A leucine sits at the heart of this site, with small nonpolar side chains on one flank and a glutamate and a glutamine on the other. It belongs to a PucR family transcriptional regulator from Actinomycetes, possibly a single domain of it, and its partner here is a 77-residue helical minibinder. Every structure is modeled, and every verdict on binding is a prediction drawn from those models, not a measurement.

Target sequence: MLLEVQVTRPGPARSALLDLLAPISENRELLQTLTTYVEESHRRAPTASRLHVHPNTLDYRLRRVRELTGLDPNAPEGRQLIRAALVVRRFVEGGEPRRRAAL

Starting binder: SEREGLLEKLRFTLKAFRTLYRRAVARGKVEDTPESQREFLSEFLPLVFPDPDPYAAMRAYFARFSDDELFELIERA

A model of the two together, with the target as the first chain:
Amino acid sequence: MLLEVQVTRPGPARSALLDLLAPISENRELLQTLTTYVEESHRRAPTASRLHVHPNTLDYRLRRVRELTGLDPNAPEGRQLIRAALVVRRFVEGGEPRRRAAL
Amino acid sequence: SEREGLLEKLRFTLKAFRTLYRRAVARGKVEDTPESQREFLSEFLPLVFPDPDPYAAMRAYFARFSDDELFELIERA
Repeated sequence: MLLEVQVTRPGPARSALLDLLAPISENRELLQTLTTYVEESHRRAPTASRLHVHPNTLDYRLRRVRELTGLDPNAPEGRQLIRAALVVRRFVEGGEPRRRAAL
Repeated sequence: SEREGLLEKLRFTLKAFRTLYRRAVARGKVEDTPESQREFLSEFLPLVFPDPDPYAAMRAYFARFSDDELFELIERA
């Protein structure tokens, strides 16, 4: 059960992960782009297709993510941090008041 | 080889840890002490290796490396 996790204050690593995405946290477009990119296993063409944009637009948005967050979504360490940060962010945003209603 | 690929993944994981930890220290979120670093790492590892025991997950994931190889990687990361 996740109740104890939600009641327990997150530690500094989870807090730091959330802070990584803070610069784009209000940018739905960049967040959607980054989430889709991770879900498509960092494949350029399928990601651009899902977003209904030209691949050059995807490249631009990923560059904006790198510029704003300091994380390179194409470097292996950047990919690990981004994936972890997105998971933590989703958990926090969908956490206490919402059930797992994705049925 | 598979061993080289696993070693590279360990390097990137340690790089990711150092990046995150350095940012947390720079922002005053954690003290830069050996104990703080160890506690931060123990919270970090399950977030990138989602197994019940983060050290067991790390050992299982990179079990093909000798202690000397892992020590060298940690020193160079």

That leucine is the target's Leu81. The binder's first helix lies across it, while the second reaches target Ala13 and Leu17. Each variant makes one binder mutation in the incumbent, the best design so far.

Q: What does Phe40Leu do in the second helix?

A: It ranks lower than the starting design. Leucine still meets target Pro12 and Ala13 but misses Ala16, which the ring reaches. Binder Glu43 also loses its hydrogen bond to the backbone of target Gly11, and new polar contacts elsewhere apparently fail to compensate.

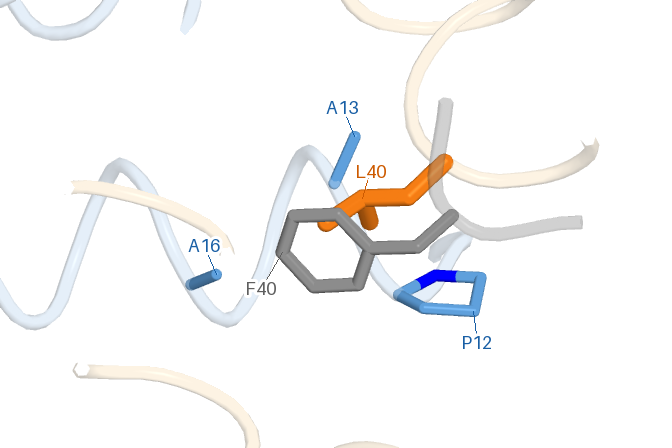
Phe40Leu, with the old side chain in gray, the new one in orange, and target Pro12, Ala13 and Ala16 in blue. Dashes in these pictures mark polar contacts in a single prediction; the text follows the consensus of the predictions, so the two can differ.

Q: How does Ala24Ile fare in the first helix?

A: Predicted affinity falls sharply. Either side chain only grazes target Ala16, and binder Phe40 loses contact with that residue. The branched isoleucine may crowd its neighbors without adding useful surface.

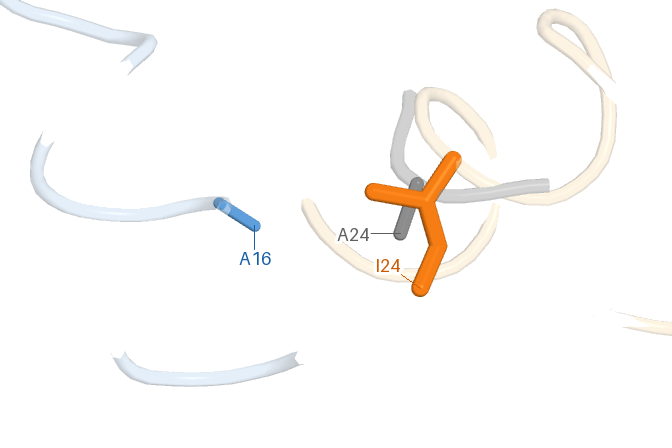
Ala24Ile beside target Ala16.

Q: What about Phe44Ile, in the second helix?

A: This variant ranks far worse. Phenylalanine rests against target Leu81, whereas isoleucine merely brushes target Ala13. Both are hydrophobic, so the ring's reach is probably what matters.

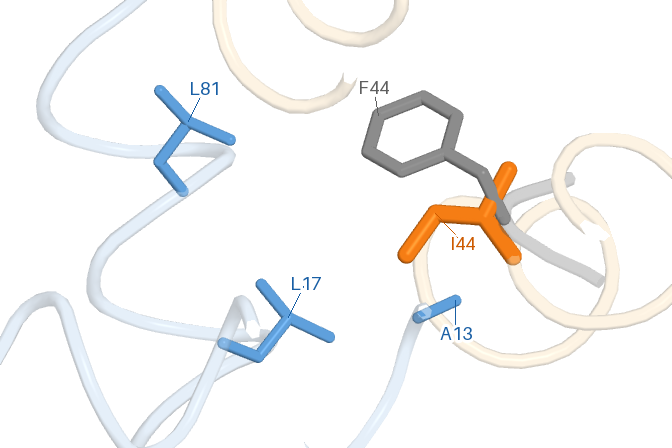
Phe44Ile with target Ala13, Leu17 and Leu81.

Q: What happens with Thr19Ile in the first helix?

A: It ranks higher and becomes the incumbent. Isoleucine keeps threonine's contact with target Leu81 and adds Glu77, while binder Phe12, Thr13 and Val48 settle against target Gln80. Trading a hydroxyl for hydrocarbon plausibly suits a position facing a leucine.

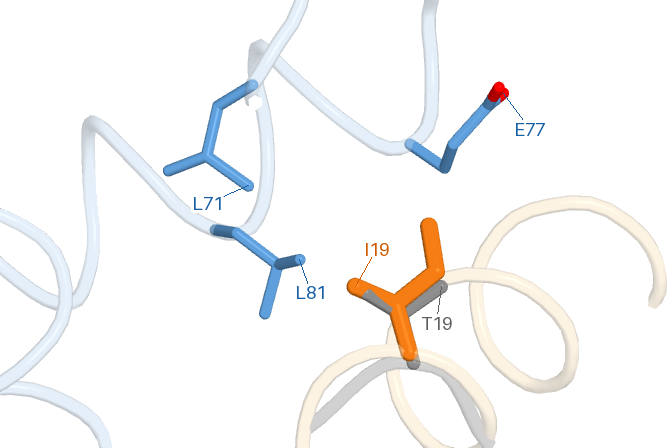
Thr19Ile with target Leu71, Glu77 and Leu81.

Q: How does Ala16Tyr, one helical turn away, compare?

A: It is predicted to diminish binding greatly. Alanine nestles against target Glu77 and Leu81. Tyrosine keeps both, reaches Gln80 and hydrogen bonds to the target backbone at Glu77 and Gly78, but binder Ile19 and Leu20 lose their hold on Leu81. The ring seems to gain its contacts by displacing its neighbors.

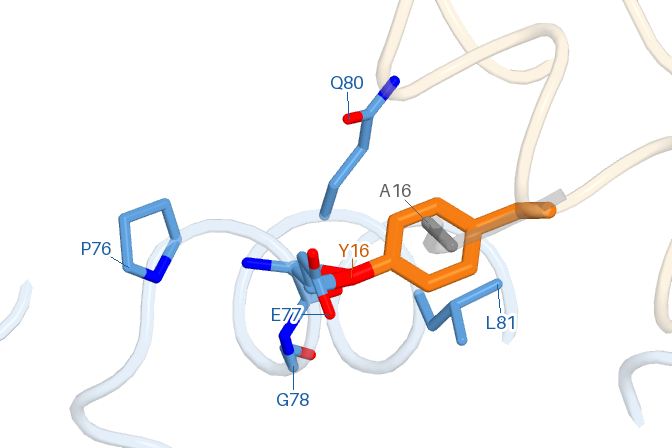
Ala16Tyr with target Pro76, Glu77, Gly78, Gln80 and Leu81.

Q: What does Phe40His do?

A: It ranks far below the incumbent. Phenylalanine covers target Pro12 and Ala13, but the histidine variant cannot be placed reliably, so its contacts are unknown. A more polar ring may be a poor match for this nonpolar patch.

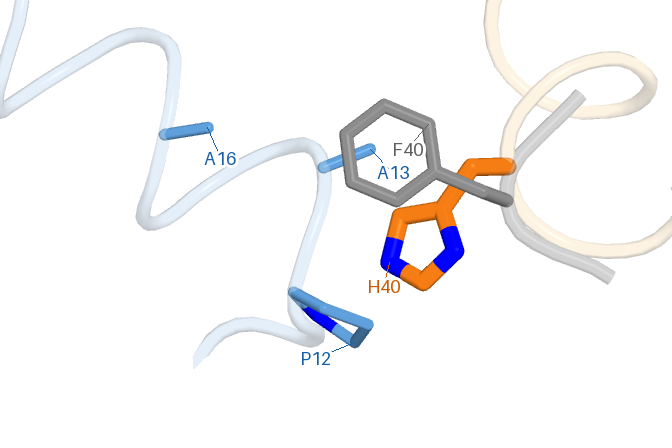
Phe40His laid onto the incumbent's pose, with target Pro12, Ala13 and Ala16.

Q: What comes of Ile19Tyr?

A: The ranking hardly moves, so isoleucine stays. Tyrosine holds on to target Leu81 and swaps Glu77 for Leu71. Binder Arg23 gains a salt bridge to target Asp19 but drops a backbone hydrogen bond to target Thr69. These trades may roughly cancel.

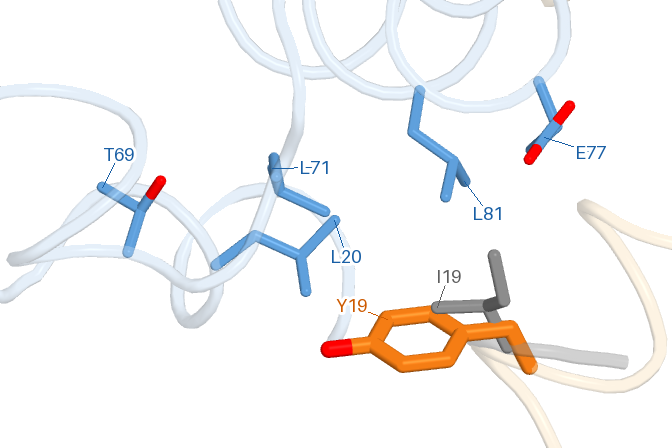
Ile19Tyr with target Leu20, Thr69, Leu71, Glu77 and Leu81.

Q: How does Leu20Phe fare in the first helix?

A: Predicted affinity drops steeply. The binder's leucine fits among target Ala16, Leu17, Leu20 and Leu81; phenylalanine leaves target Leu20 for Ala13. Binder Phe12 and Thr13 lose packing against target Gln80, and binder Val30 leaves target Pro12, suggesting that extra bulk in the center unsettles the edges.

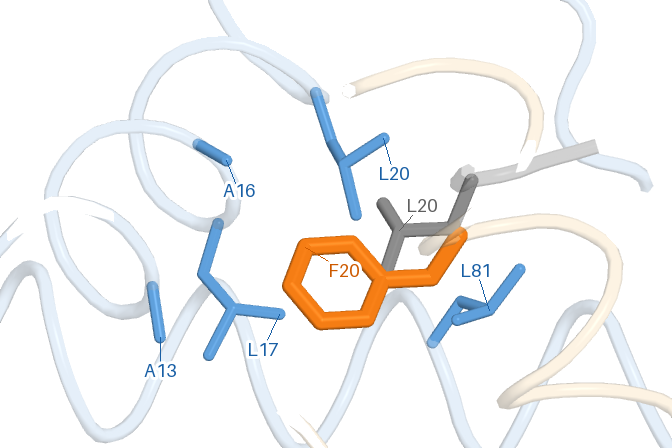
Leu20Phe with target Ala13, Ala16, Leu17, Leu20 and Leu81.

Q: What about Lys29Tyr, in the loop after the first helix?

A: It is predicted to boost binding and is carried forward. Lysine forms a salt bridge with target Asp19, whereas tyrosine lies against target Pro12, Ser15 and Ala16. Binder Arg23 takes over the pairing with Asp19, so the likely benefit is more buried surface with that charge still satisfied.

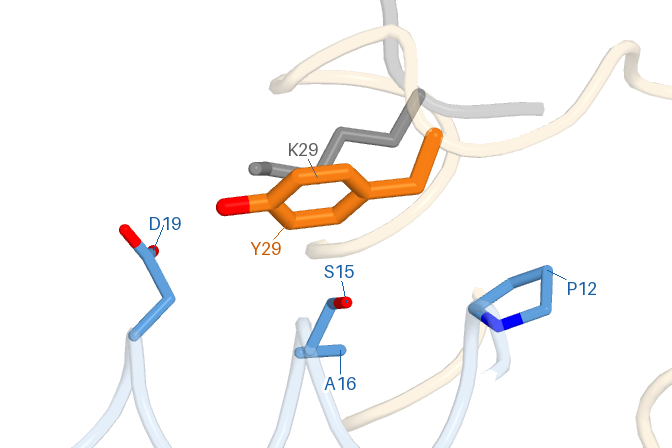
Lys29Tyr with target Pro12, Ser15, Ala16 and Asp19.

Q: What does Pro54Val do in the third helix?

A: The variant ranks better and takes over as incumbent. Neither residue touches the target consistently, so direct contacts do not explain the gain. Elsewhere, binder Pro46 and Leu47 pick up target Gln6 and Val7, while contacts with target Gly11 and Arg14 are trimmed. Removing proline's backbone constraint might adjust how the helices sit.

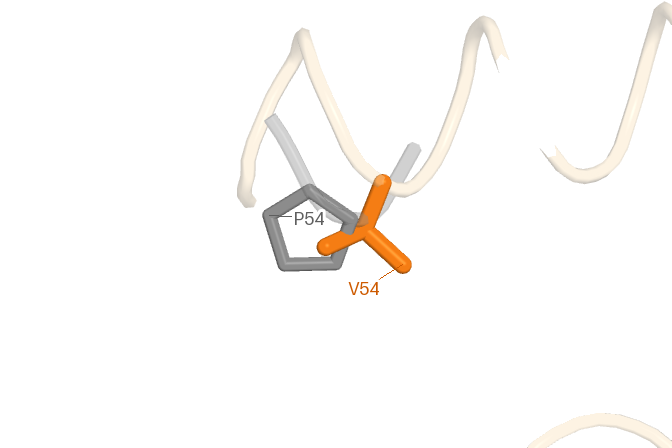
Pro54Val, with no target residue close enough to draw.

Q: How does Phe12Ile compare in the first helix?

A: It ranks about level, and phenylalanine stays. Both side chains touch target Pro76, Glu77 and Gln80, which suggests that this spot does not require an aromatic ring.

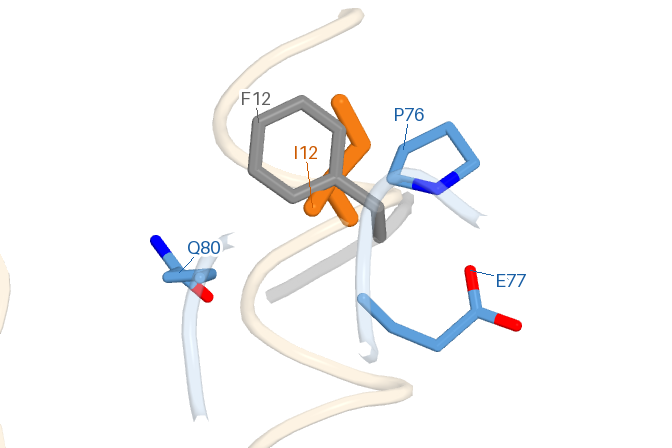
Phe12Ile with target Pro76, Glu77 and Gln80.

Q: What happens with Leu47Val in the second helix?

A: Predicted affinity holds steady, leaving the incumbent in place. Leucine meets target Gln6, Val7, Ala13 and Leu17. The shorter valine keeps Leu17 and finds Arg14 and Ala84 instead, apparently a comparable arrangement.

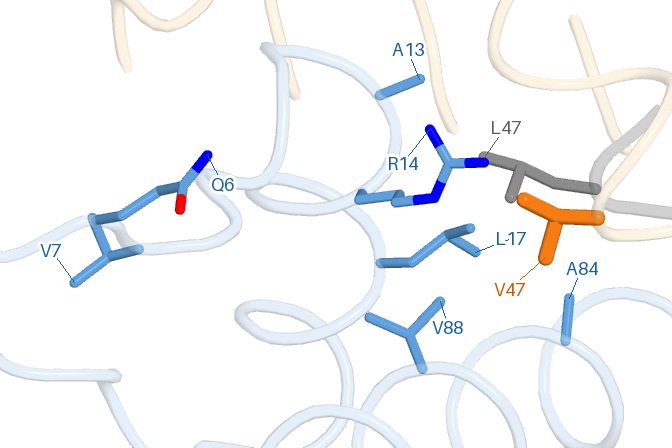
Leu47Val with target Gln6, Val7, Ala13, Arg14, Leu17, Ala84 and Val88.

Q: What does a positive charge do, in Phe12Arg?

A: It makes little difference to the ranking and is not kept. Arginine lies along target Pro76, Glu77 and Gln80 just as phenylalanine does, with no salt bridge to the glutamate. Its hydrocarbon stem may stand in for the ring.

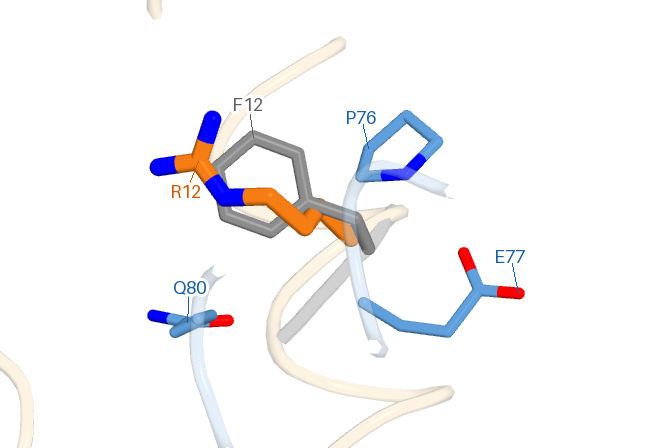
Phe12Arg with target Pro76, Glu77 and Gln80.

Q: How does Leu20Phe fare now that the binder carries Tyr29 and Val54?

A: It ranks lower again, though less severely. The ring keeps all of leucine's partners and adds target Ala13, but the binder shifts, and its Phe12 loses target Glu77 and Gln80. In both backgrounds, the ring appears to fit at the expense of contacts elsewhere.

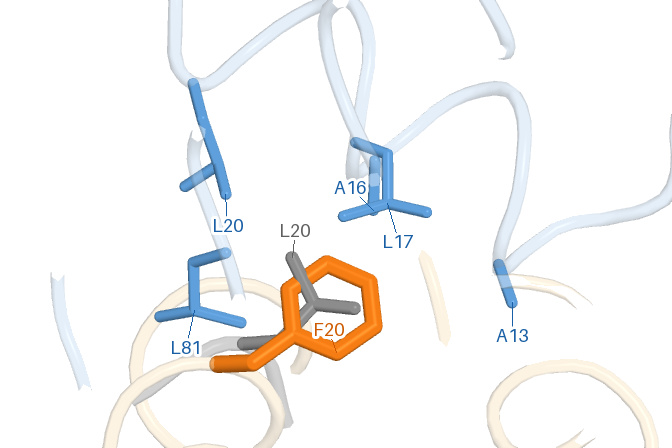
Leu20Phe among target Ala13, Ala16, Leu17, Leu20 and Leu81.

Q: What about Pro50Leu, in the loop after the second helix?

A: Predicted binding is essentially unchanged, so proline remains. Either residue only skims target Leu3, probably too lightly for the extra hydrocarbon to matter.

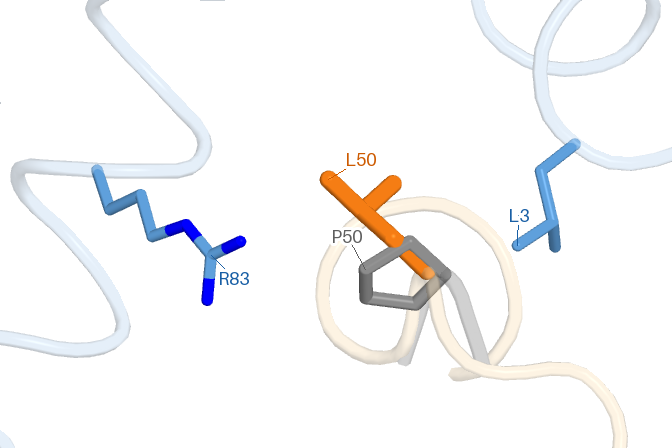
Pro50Leu with target Leu3 and Arg83.

Q: What does Phe40Leu do in the current incumbent?

A: This time it ranks about the same, and phenylalanine is retained. Both residues contact target Pro12 and Ala13. The ring no longer reaches target Ala16, which binder Tyr29 now covers, so shortening it may cost less than it does in the starting design.

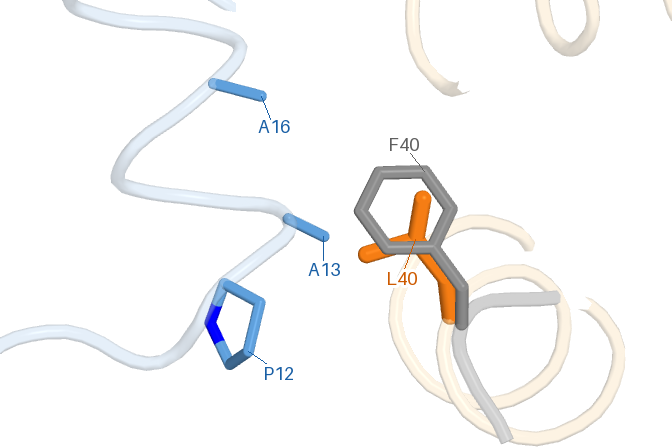
Phe40Leu with target Pro12, Ala13 and Ala16.

The best design overall combines Thr19Ile, Lys29Tyr and Pro54Val. It ranks far higher than the start, and its interface is predicted with confidence.

Final binder: SEREGLLEKLRFTLKAFRILYRRAVARGYVEDTPESQREFLSEFLPLVFPDPDVYAAMRAYFARFSDDELFELIERA

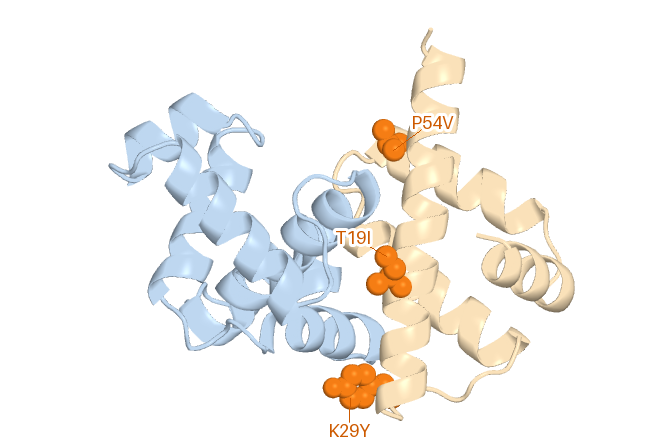
The final complex, with the target in pale blue, the binder in pale orange, and the Thr19Ile, Lys29Tyr and Pro54Val side chains as orange spheres.

The predictions favor a closely fitted hydrophobic center around target Leu81. On the binder, that means a small Ala16, a medium-sized Leu20 and a sizable hydrophobic residue at position 19, where isoleucine and tyrosine do similarly well. Phenylalanine is preferred to isoleucine at position 44, at least in the starting design.

Around target Pro12, the models favor tyrosine at binder position 29 and a nonpolar side chain at 40, with phenylalanine the safer choice across backgrounds. Polar contacts frame these patches, although no variant tests them directly: binder Arg23 and Arg27 pair with target Asp19, binder Thr13 bonds to target Gln80, and binder Glu43 bonds to the target backbone at Ala13 and Arg14.

Binder positions 12, 47 and 50 tolerate the substitutions tried, and valine outranks proline at 54, away from the interface. The changes to avoid are added bulk at binder positions 16, 20 and 24, and histidine at 40. In these predictions, a larger side chain is a poor bargain when it pulls its neighbors off the hydrophobic center.